# An antibody Fv against a Microviridae nonstructural protein

The target is a nonstructural protein from unclassified Microviridae, possibly a single domain of it: MKHAVFSVRDTCVGSFLLPMFFQNGAAAVRALGDAVNRPDKDNNFHQHPEHYQLYRVGDFDDETGMLESQVPEFLVDCQSLVR

The starting Fv, numbered sequentially along each chain: VH: QVQLQESGPGLVKPSETLSLTCTVSGGSISSGDYVWGWIRQPPGKGLEWIGSILNGRRTNYNPSLKSRVTISVDTSKNQFSLKMNSMTAADTAVYYCARDPDENEVAHFGLADLLFLYWGQGTLVTVSS VL: QSALTQPPSVSGAPGQRVAISCTGSSANIGRDNYVHWYQQLPRTAPKLLIYGNDKRPSGVPDRFSGSQSGTSASLVITGLQPEDEADYFCQSFIISKQAAVFGTGTKVTVL

Backbone model:
Amino acid sequence: MKHAVFSVRDTCVGSFLLPMFFQNGAAAVRALGDAVNRPDKDNNFHQHPEHYQLYRVGDFDDETGMLESQVPEFLVDCQSLVR
Amino acid sequence: QVQLQESGPGLVKPSETLSLTCTVSGGSISSGDYVWGWIRQPPGKGLEWIGSILNGRRTNYNPSLKSRVTISVDTSKNQFSLKMNSMTAADTAVYYCARDPDENEVAHFGLADLLFLYWGQGTLVTVSS
Amino acid sequence: QSALTQPPSVSGAPGQRVAISCTGSSANIGRDNYVHWYQQLPRTAPKLLIYGNDKRPSGVPDRFSGSQSGTSASLVITGLQPEDEADYFCQSFIISKQAAVFGTGTKVTVL
């Protein structure tokens, strides 16, 4: 089975955070939305959602162990996930 | 168990503002994290999502309508409303209010996905001189 | 593109199989989106029929099924019944725009 690979881009630094695995973009958005709306002072997604963007960056095949890259595909700004 | 009913004028003159209200019964508009939406259907044509509101304050609008649409909530009356400015003949349609599914049945918040389970009966709005 | 494309009409005899296509672009139907389907009986509000590509709400018969592949989705009705005569709409959600998009609608006629 292939697992989609996602990463959040920090637009202030211009770099991508460590990748995450989800079934698809909808699953990633659900998880990131929960993170954006967790009201911890140390939670940068909550404190500065305008700085972060979600991308799909590849796939991981759990049968072969292969990582497959793609040109990062923009999905959504974290600011759009504020509830 | 939750029920929705649209109310408002059936006739609007060109360039005027439409105001519709959706009255919610069998549930509270302020409880839970439900998405409340407005959808319209021109006679004999398809459905068009107008916009939605989450938690009485977070709104999303169809980009093609965004400049003239406002959705708001009145929790004291258990109602939410649609205001659409600058009406034209092209805006003649049946207008529906709706709510998304319960959390236990489908993902909610309307941010990763959006769909509507409960619908009002619809109200025809005609734009005519 | 502001709407998903569906055939204007399809027809079948009672007991037959009909299929309704729903075609979008990569922007509105793809690997990160779900397609939902609504049934609209004459002069009534739409009713959710299929959600998440292929799931049925309680009370929807198993003769209704959905699927999604590439930029297209399909609703299949097997064992067609006279009460299935209605309009059917697909709908997706564009995550980047936070916007719902409906299909153009398909009238199913039972012969």
């Amino acid at each position: 089975m292939k697992h989609a690979v996602f990463s959040v881009r920090d637009t202030c630094v211009g770099s991508f955070l460590l990748p995450m695995f989800f079934q698809n973009g909808a699953a990633a958005v659900r998880a990131l939305g929960d993170a954006v709306n967790r009201p911890d002072k140390d939670n940068n997604f909550h404190q500065h959602p305008e700085h972060y963007q979600l991308y799909r960056v590849g796939d991981f095949d759990d049968e072969t162990g292969m990582l497959e890259s793609q040109v990062p595909e923009f999905l959504v700004d974290c600011q759009s996930l504020v509830r | 168990q939750v029920q929705l009913q649209e109310s408002g004028p059936g006739l609007v003159k060109p360039s005027e503002t439409l105001s519709l209200t959706c009255t919610v019964s069998g549930g509270s508009i302020s409880s839970g994290d439900y998405v409340w939406g407005w959808i319209r259907q021109p006679p004999g044509k398809g459905l068009e999502w107008i916009g939605s509101i989450l938690n009485g304050r977070r709104t999303n609008y169809n980009p093609s309508l965004k400049s003239r649409v406002t959705i708001s909530v009145d929790t004291s009356k258990n109602q939410f409303s649609l205001k659409m400015n600058s009406m034209t003949a092209a805006d003649t349609a049946v207008y529906y209010c709706a709510r998304d599914p319960d959390e236990n049945e489908v993902a909610h918040f309307g941010l990763a996905d959006l769909l509507f389970l409960y619908w009002g009966q619809g109200t025809l709005v005609t734009v005519s001189s | 593109q502001s709407a998903l494309t569906q055939p204007p009409s399809v027809s079948g005899a009672p007991g037959q199989r009909v299929a309704i296509s729903c075609t979008g672009s990569s922007a509105n139907i793809g690997r990160d989106n779900y397609v939902h389907w609504y049934q609209q009986l004459p002069r009534t509000a739409p009713k959710l029929l299929i959600y998440g590509n292929d799931k049925r709400p309680s009370g929807v018969p198993d003769r209704f099924s959905g699927s999604q592949s590439g930029t297209s989705a399909s609703l299949v009705i097997t064992g067609l019944q006279p009460e299935d005569e209605a309009d059917y709409f697909c709908q997706s959600f564009i995550i980047s725009k936070q916007a719902a998009v409906f299909g153009t609608g398909t009238k199913v006629t039972v012969l």

All structures and binding changes described here are computed predictions, not measurements.

## H:N55R and H:F109A

With H:N55R and H:F109A, predicted binding is weaker than for the starting design, which serves as the baseline. (H: and L: mark the antibody's heavy and light chains; unprefixed residues belong to the target.) In CDR-H3, alanine gives up the packing of H:F109 against R83. In CDR-H2, H:N55 has no consistent contact, and the arginine replacing it lies against R83, bringing like charges together. Either change may outweigh a new salt bridge between H:E103 and R30.

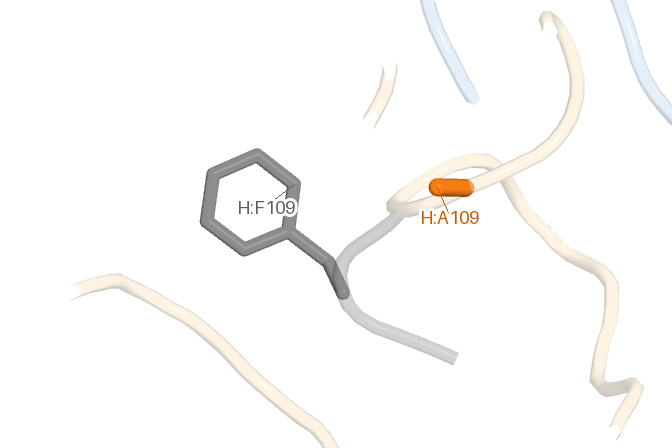
H:F109A, with the old binder laid onto the new pose and no target residue near enough to draw; close-ups show old side chains in gray, new ones in orange and target residues in blue. These views use one predicted model apiece and draw its polar contacts as dashes; some don't hold up in repeat predictions, and the text doesn't count them.

## H:L111F and H:A112V

Combining H:L111F with H:A112V makes predicted binding much weaker. In the baseline, these CDR-H3 neighbors rest on the target's helices, H:L111 against L81 and H:A112 against A26, V29 and R30. Both replacements are larger, so crowding is plausible, but the mutant has no reliable pose in which to check this.

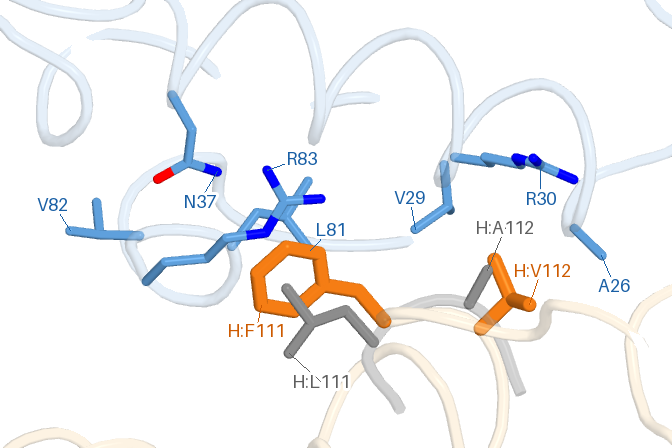
H:L111F and H:A112V, shown with target residues including A26, V29, R30 and L81.

## L:R31K and L:I95Y

Predicted binding is weaker for the mutant carrying L:R31K and L:I95Y. In CDR-L1, L:R31 forms a salt bridge with D59 while lying against the like-charged R56. The shorter lysine stays beside R56 but loses the compensating bridge.

In CDR-L3, tyrosine keeps the contacts of L:I95 with V29 and V76 and adds A26. Nearby, L:S96 and L:Q98 gain packing, but H:L111 loses L81 and H:A112 loses A26, suggesting that the light chain gains contact at the heavy chain's expense.

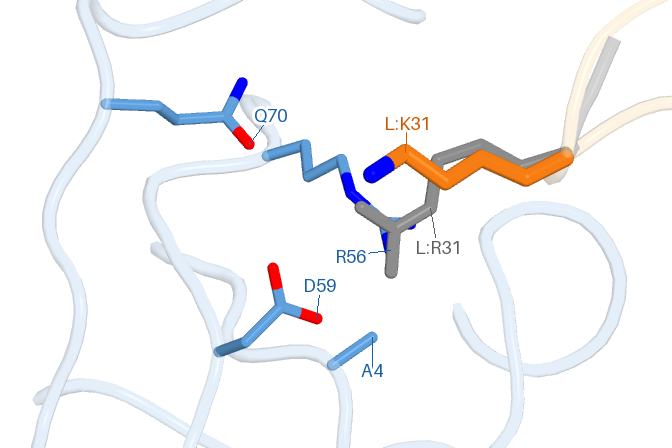
L:R31K with target residues A4, R56, D59 and Q70.

## H:L54Q and L:Y34R

H:L54Q together with L:Y34R gives much weaker predicted binding, and no dependable pose. In the baseline, H:L54 of CDR-H2 only grazes R83, whereas L:Y34 of CDR-L1 hydrogen-bonds to N24 and packs against A26. Arginine can donate hydrogen bonds, but a flexible, charged side chain may be a poor substitute for the ring.

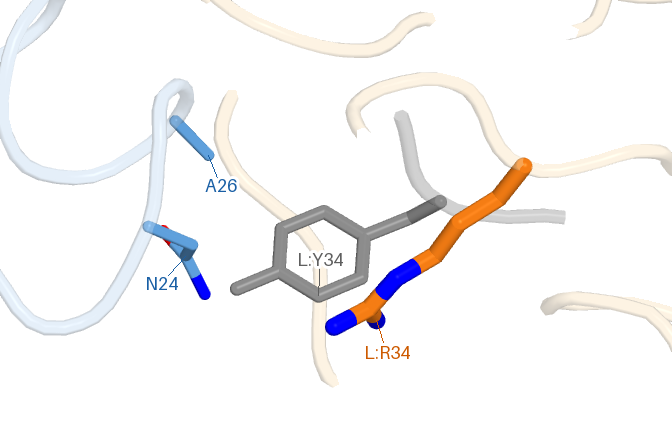
L:Y34R beside target residues N24 and A26.

## H:L54F and L:Y34I

Predicted binding is also much weaker with H:L54F and L:Y34I, and the pose is too uncertain to interpret. Isoleucine is hydrophobic but lacks the tyrosine's ring and cannot reproduce its hydrogen bond to N24. That loss is a possible cause, although the added bulk at H:54, near R83, could contribute too.

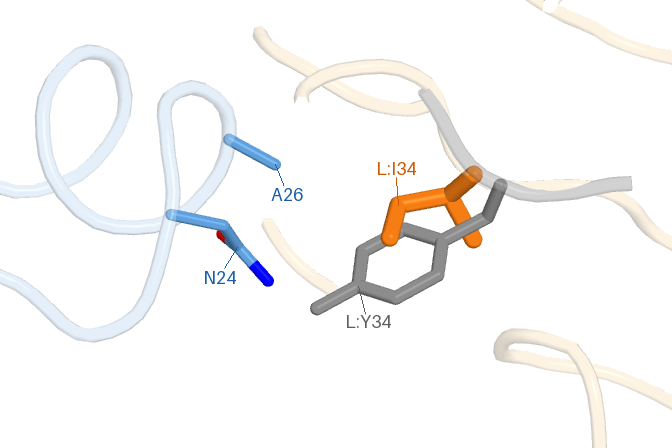
L:Y34I beside target residues N24 and A26.

## H:L54I and L:S96G

The pair H:L54I and L:S96G leaves predicted binding much weaker. The faint contact of H:L54 with R83 disappears, while H:R58 gains packing against S80. L:S96 hydrogen-bonds backbone to backbone with L75, in a target strand, and glycine preserves that bond. These small differences do not explain so large a loss; glycine may loosen CDR-L3, or the branched isoleucine may disturb CDR-H2.

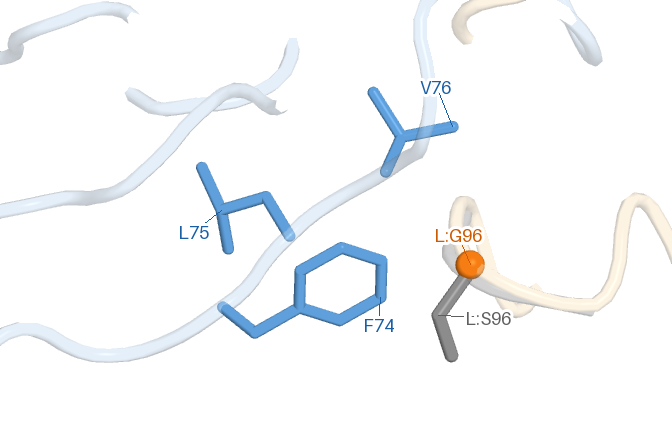
L:S96G with target residues F74, L75 and V76.

## H:R58F and H:L111I

For H:R58F with H:L111I, predicted binding is much weaker. H:R58, in CDR-H2, hydrogen-bonds to the backbone of S80 and V82. Phenylalanine has no side-chain donor and lies against R83 instead. Isoleucine at H:111 retains L81 and also reaches R83. The added packing apparently fails to offset the lost polar contacts, though a cost from isoleucine's shape cannot be excluded.

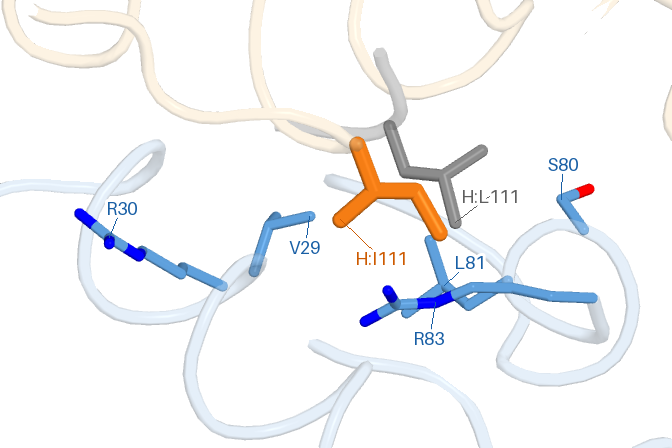
H:L111I with target residues V29, R30, S80, L81 and R83.

## H:A112P and L:S96R

Much weaker binding is predicted for H:A112P with L:S96R, and no trustworthy pose emerges. Proline constrains the backbone where H:A112 sits against A26, V29 and R30. Arginine puts a long, charged side chain at the position that pairs with the L75 backbone. Either could disrupt a close approach.

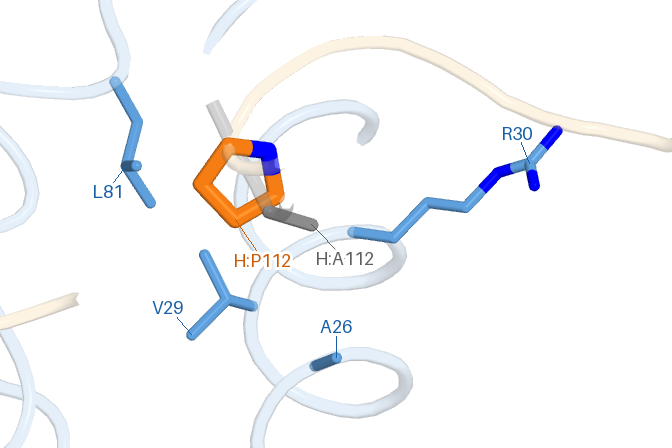
H:A112P with target residues A26, V29, R30 and L81.

## H:L111D and L:Y34S

Introducing H:L111D and L:Y34S makes predicted binding much weaker. Aspartate trades the hydrophobic contact with L81 for a salt bridge to R83, and serine loses the tyrosine's hold on both N24 and A26. Elsewhere, H:E103 pairs with R30 and H:F109 reaches A26. New salt bridges do not rescue this mutant, perhaps because exposed charges already interact well with water and repay little of the lost packing.

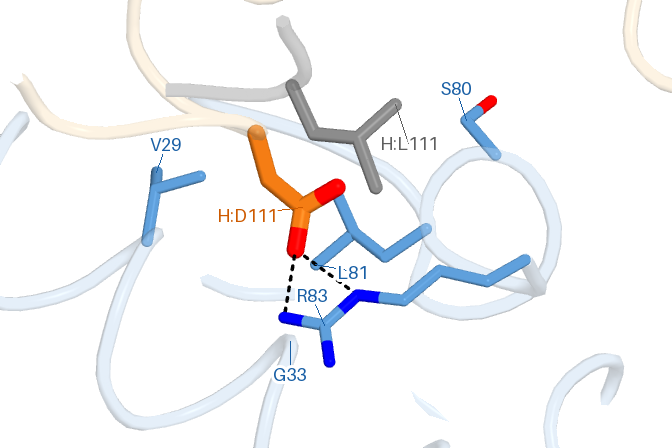
H:L111D with target residues V29, G33, S80, L81 and R83.

## H:L54W and L:R31K

The mutant with H:L54W and L:R31K has weaker predicted binding. Tryptophan turns a marginal contact with R83 into real packing, H:R58 also meets R83, and H:E103 bridges to R30. Lysine at L:31, however, again remains beside R56 without reaching D59. The recurrence points to that salt bridge as valuable, although the lysine is never tested alone.

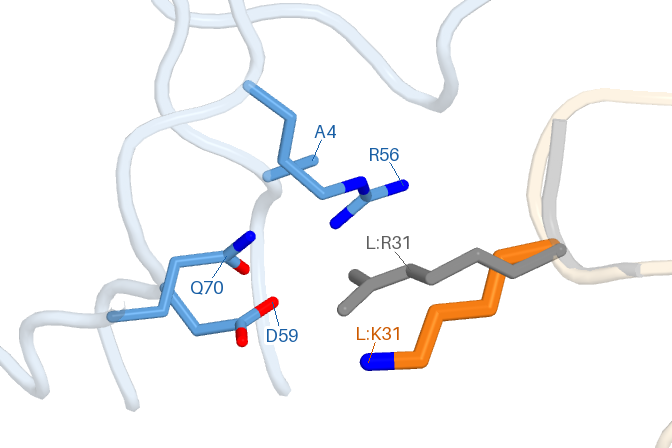
L:R31K with target residues A4, R56, D59 and Q70.

## H:F109Y and H:A112G

With H:F109Y and H:A112G, predicted binding is stronger, and this mutant becomes the baseline. The aromatic ring at H:109 leaves R83 to lie against A26 and A27, while glycine at H:112 only brushes A26, V29 and R30. H:E103 gains its salt bridge to R30, and L:I95 gains contact with G25. Removing the methyl group may let CDR-H3 settle differently on the helix, where small alanines leave space for a ring. Neither mutation can be credited separately.

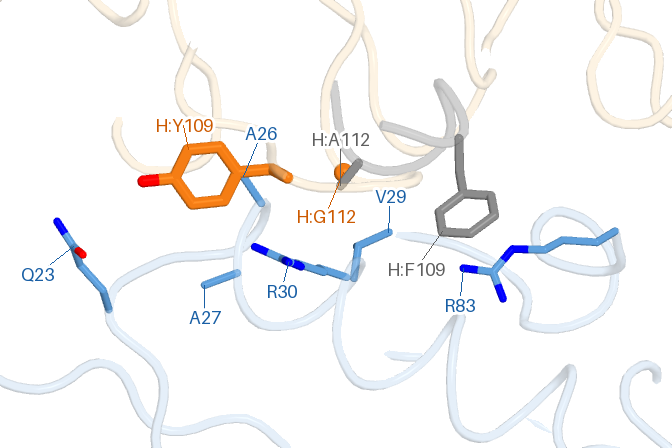
H:A112G and H:F109Y with target residues Q23, A26, A27, V29, R30 and R83.

## H:L111G and L:S96N

Predicted binding is essentially unchanged by H:L111G and L:S96N, so neither is carried forward. Glycine keeps only slight contact with V29 and L81, and asparagine preserves the backbone hydrogen bond to L75. H:Y109 and L:Y34 both gain hydrogen bonds to Q23 and H:R58 packs against S80, while L:I95 loses G25. The gains may balance the missing leucine, whose packing appears dispensable in this setting.

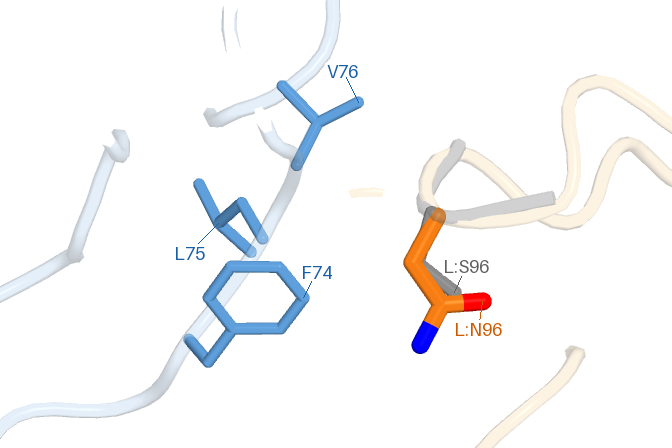
L:S96N with target residues F74, L75 and V76.

## H:N55G and H:G110S

H:N55G combined with H:G110S gives stronger predicted binding, and both join the baseline. Neither new residue does much directly: H:55 loses a faint contact with R83, and serine at H:110, in CDR-H3, skims R83 as well as the R30 that glycine already grazed.

The clearer changes are nearby. H:Y109 hydrogen-bonds to Q23, H:L111 extends its packing to G33, and H:R58 lies against S80, although L:I95 loses G25. The benefit may come from altered loop conformations that position existing side chains better.

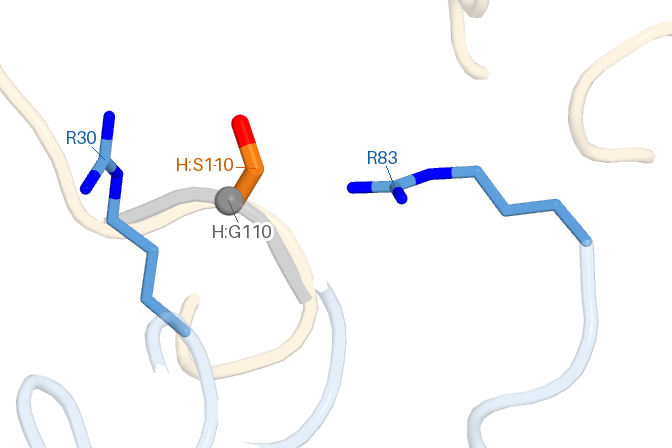
H:G110S with target residues R30 and R83.

## H:L111V and L:R31L

Against this baseline, H:L111V with L:R31L yields much weaker predicted binding. The shorter valine loses G33 and L81 and only just reaches V29 and R83. Leucine at L:31 still packs against R56 and removes the charge repulsion, but forfeits the D59 salt bridge. H:Y109 also loses Q23, A26 and A27, while H:S110 gains R30 and L:D32 gains L75. Since glycine is tolerated at H:111 in another mutant, size alone is an unlikely explanation; the lost bridge and displaced tyrosine may matter more.

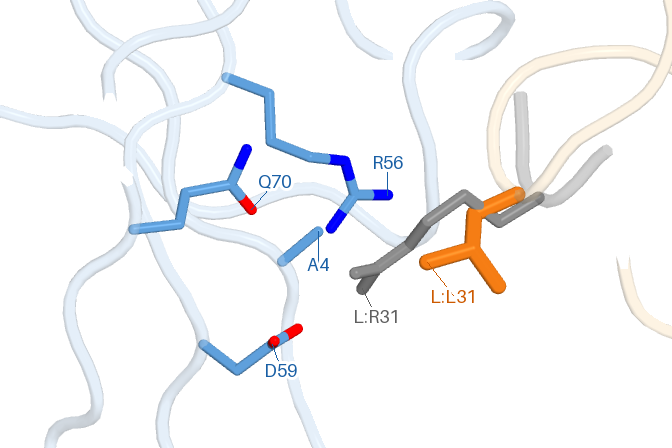
L:R31L with target residues A4, R56, D59 and Q70.

## H:R58Y and L:R31Y

Predicted binding becomes much weaker with H:R58Y and L:R31Y, and the complex cannot be placed with confidence. In the baseline, H:R58 lies against S80 and L:R31 pairs with D59. Tyrosine cannot form that salt bridge, and its rigid ring may fit poorly at either site.

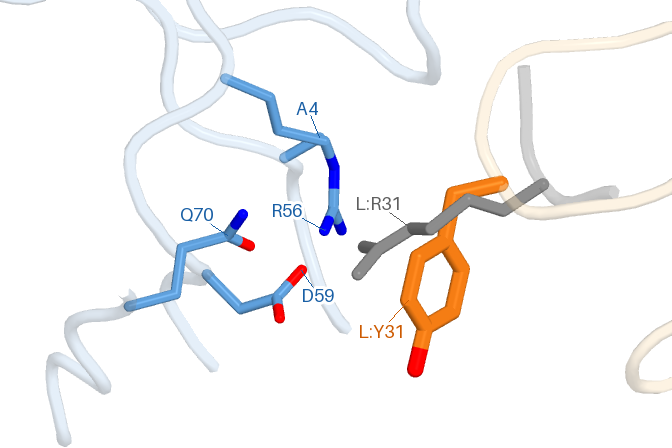
L:R31Y with target residues A4, R56, D59 and Q70.

## What the target asks of a binder

The best design carries H:N55G, H:F109Y, H:G110S and H:A112G. Its predicted binding is much stronger than that of the starting Fv, and its interface is modelled with confidence.

Final sequence: VH: QVQLQESGPGLVKPSETLSLTCTVSGGSISSGDYVWGWIRQPPGKGLEWIGSILGGRRTNYNPSLKSRVTISVDTSKNQFSLKMNSMTAADTAVYYCARDPDENEVAHYSLGDLLFLYWGQGTLVTVSS VL: QSALTQPPSVSGAPGQRVAISCTGSSANIGRDNYVHWYQQLPRTAPKLLIYGNDKRPSGVPDRFSGSQSGTSASLVITGLQPEDEADYFCQSFIISKQAAVFGTGTKVTVL

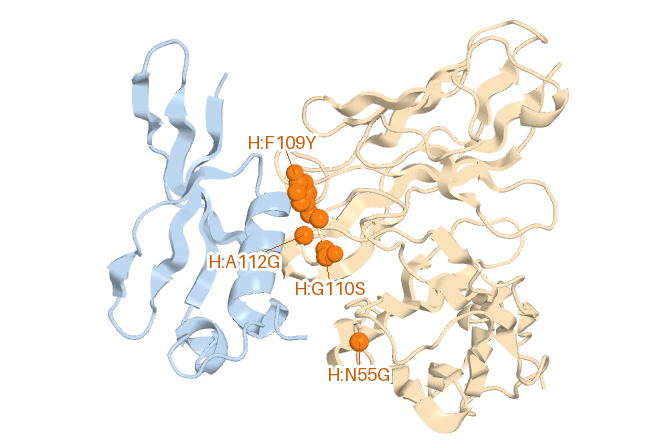
The final complex, with the target in pale blue, the binder in pale orange and side chains that differ from the start as orange spheres.

Because mutations come in pairs, preferences at single positions are inferences. On the helical face, the predictions favor tyrosine at H:109, packing against A26, A27 and R30 and hydrogen-bonding to Q23, with small residues at H:110 and H:112 and an acidic H:E103 opposite R30. Leucine suits H:111, against G33 and L81, though glycine can be tolerated.

At the target's C-terminus, the favored arrangement keeps H:R58 against S80 and glycine at H:55. R83 is held by a salt bridge from H:D33, packing from H:L54 and a hydrogen bond from H:R57 to its backbone.

In the light chain, the predictions favor retaining the original contacts. L:R31 pairs with D59, and L:D32 with R56 and the G25 backbone. L:Y34 supplies a ring for A26 and a hydrogen bond for N24, the hydrophobic L:I95 covers V29 and V76, and a compact polar residue at L:96 bonds through its backbone to L75.

The predictions disfavor mutants that replace L:R31, L:Y34, H:L54 or H:R58, put valine or proline at H:112, or place an aromatic, acidic or β-branched residue at H:111. Extra contact with R83 does not by itself improve predicted binding.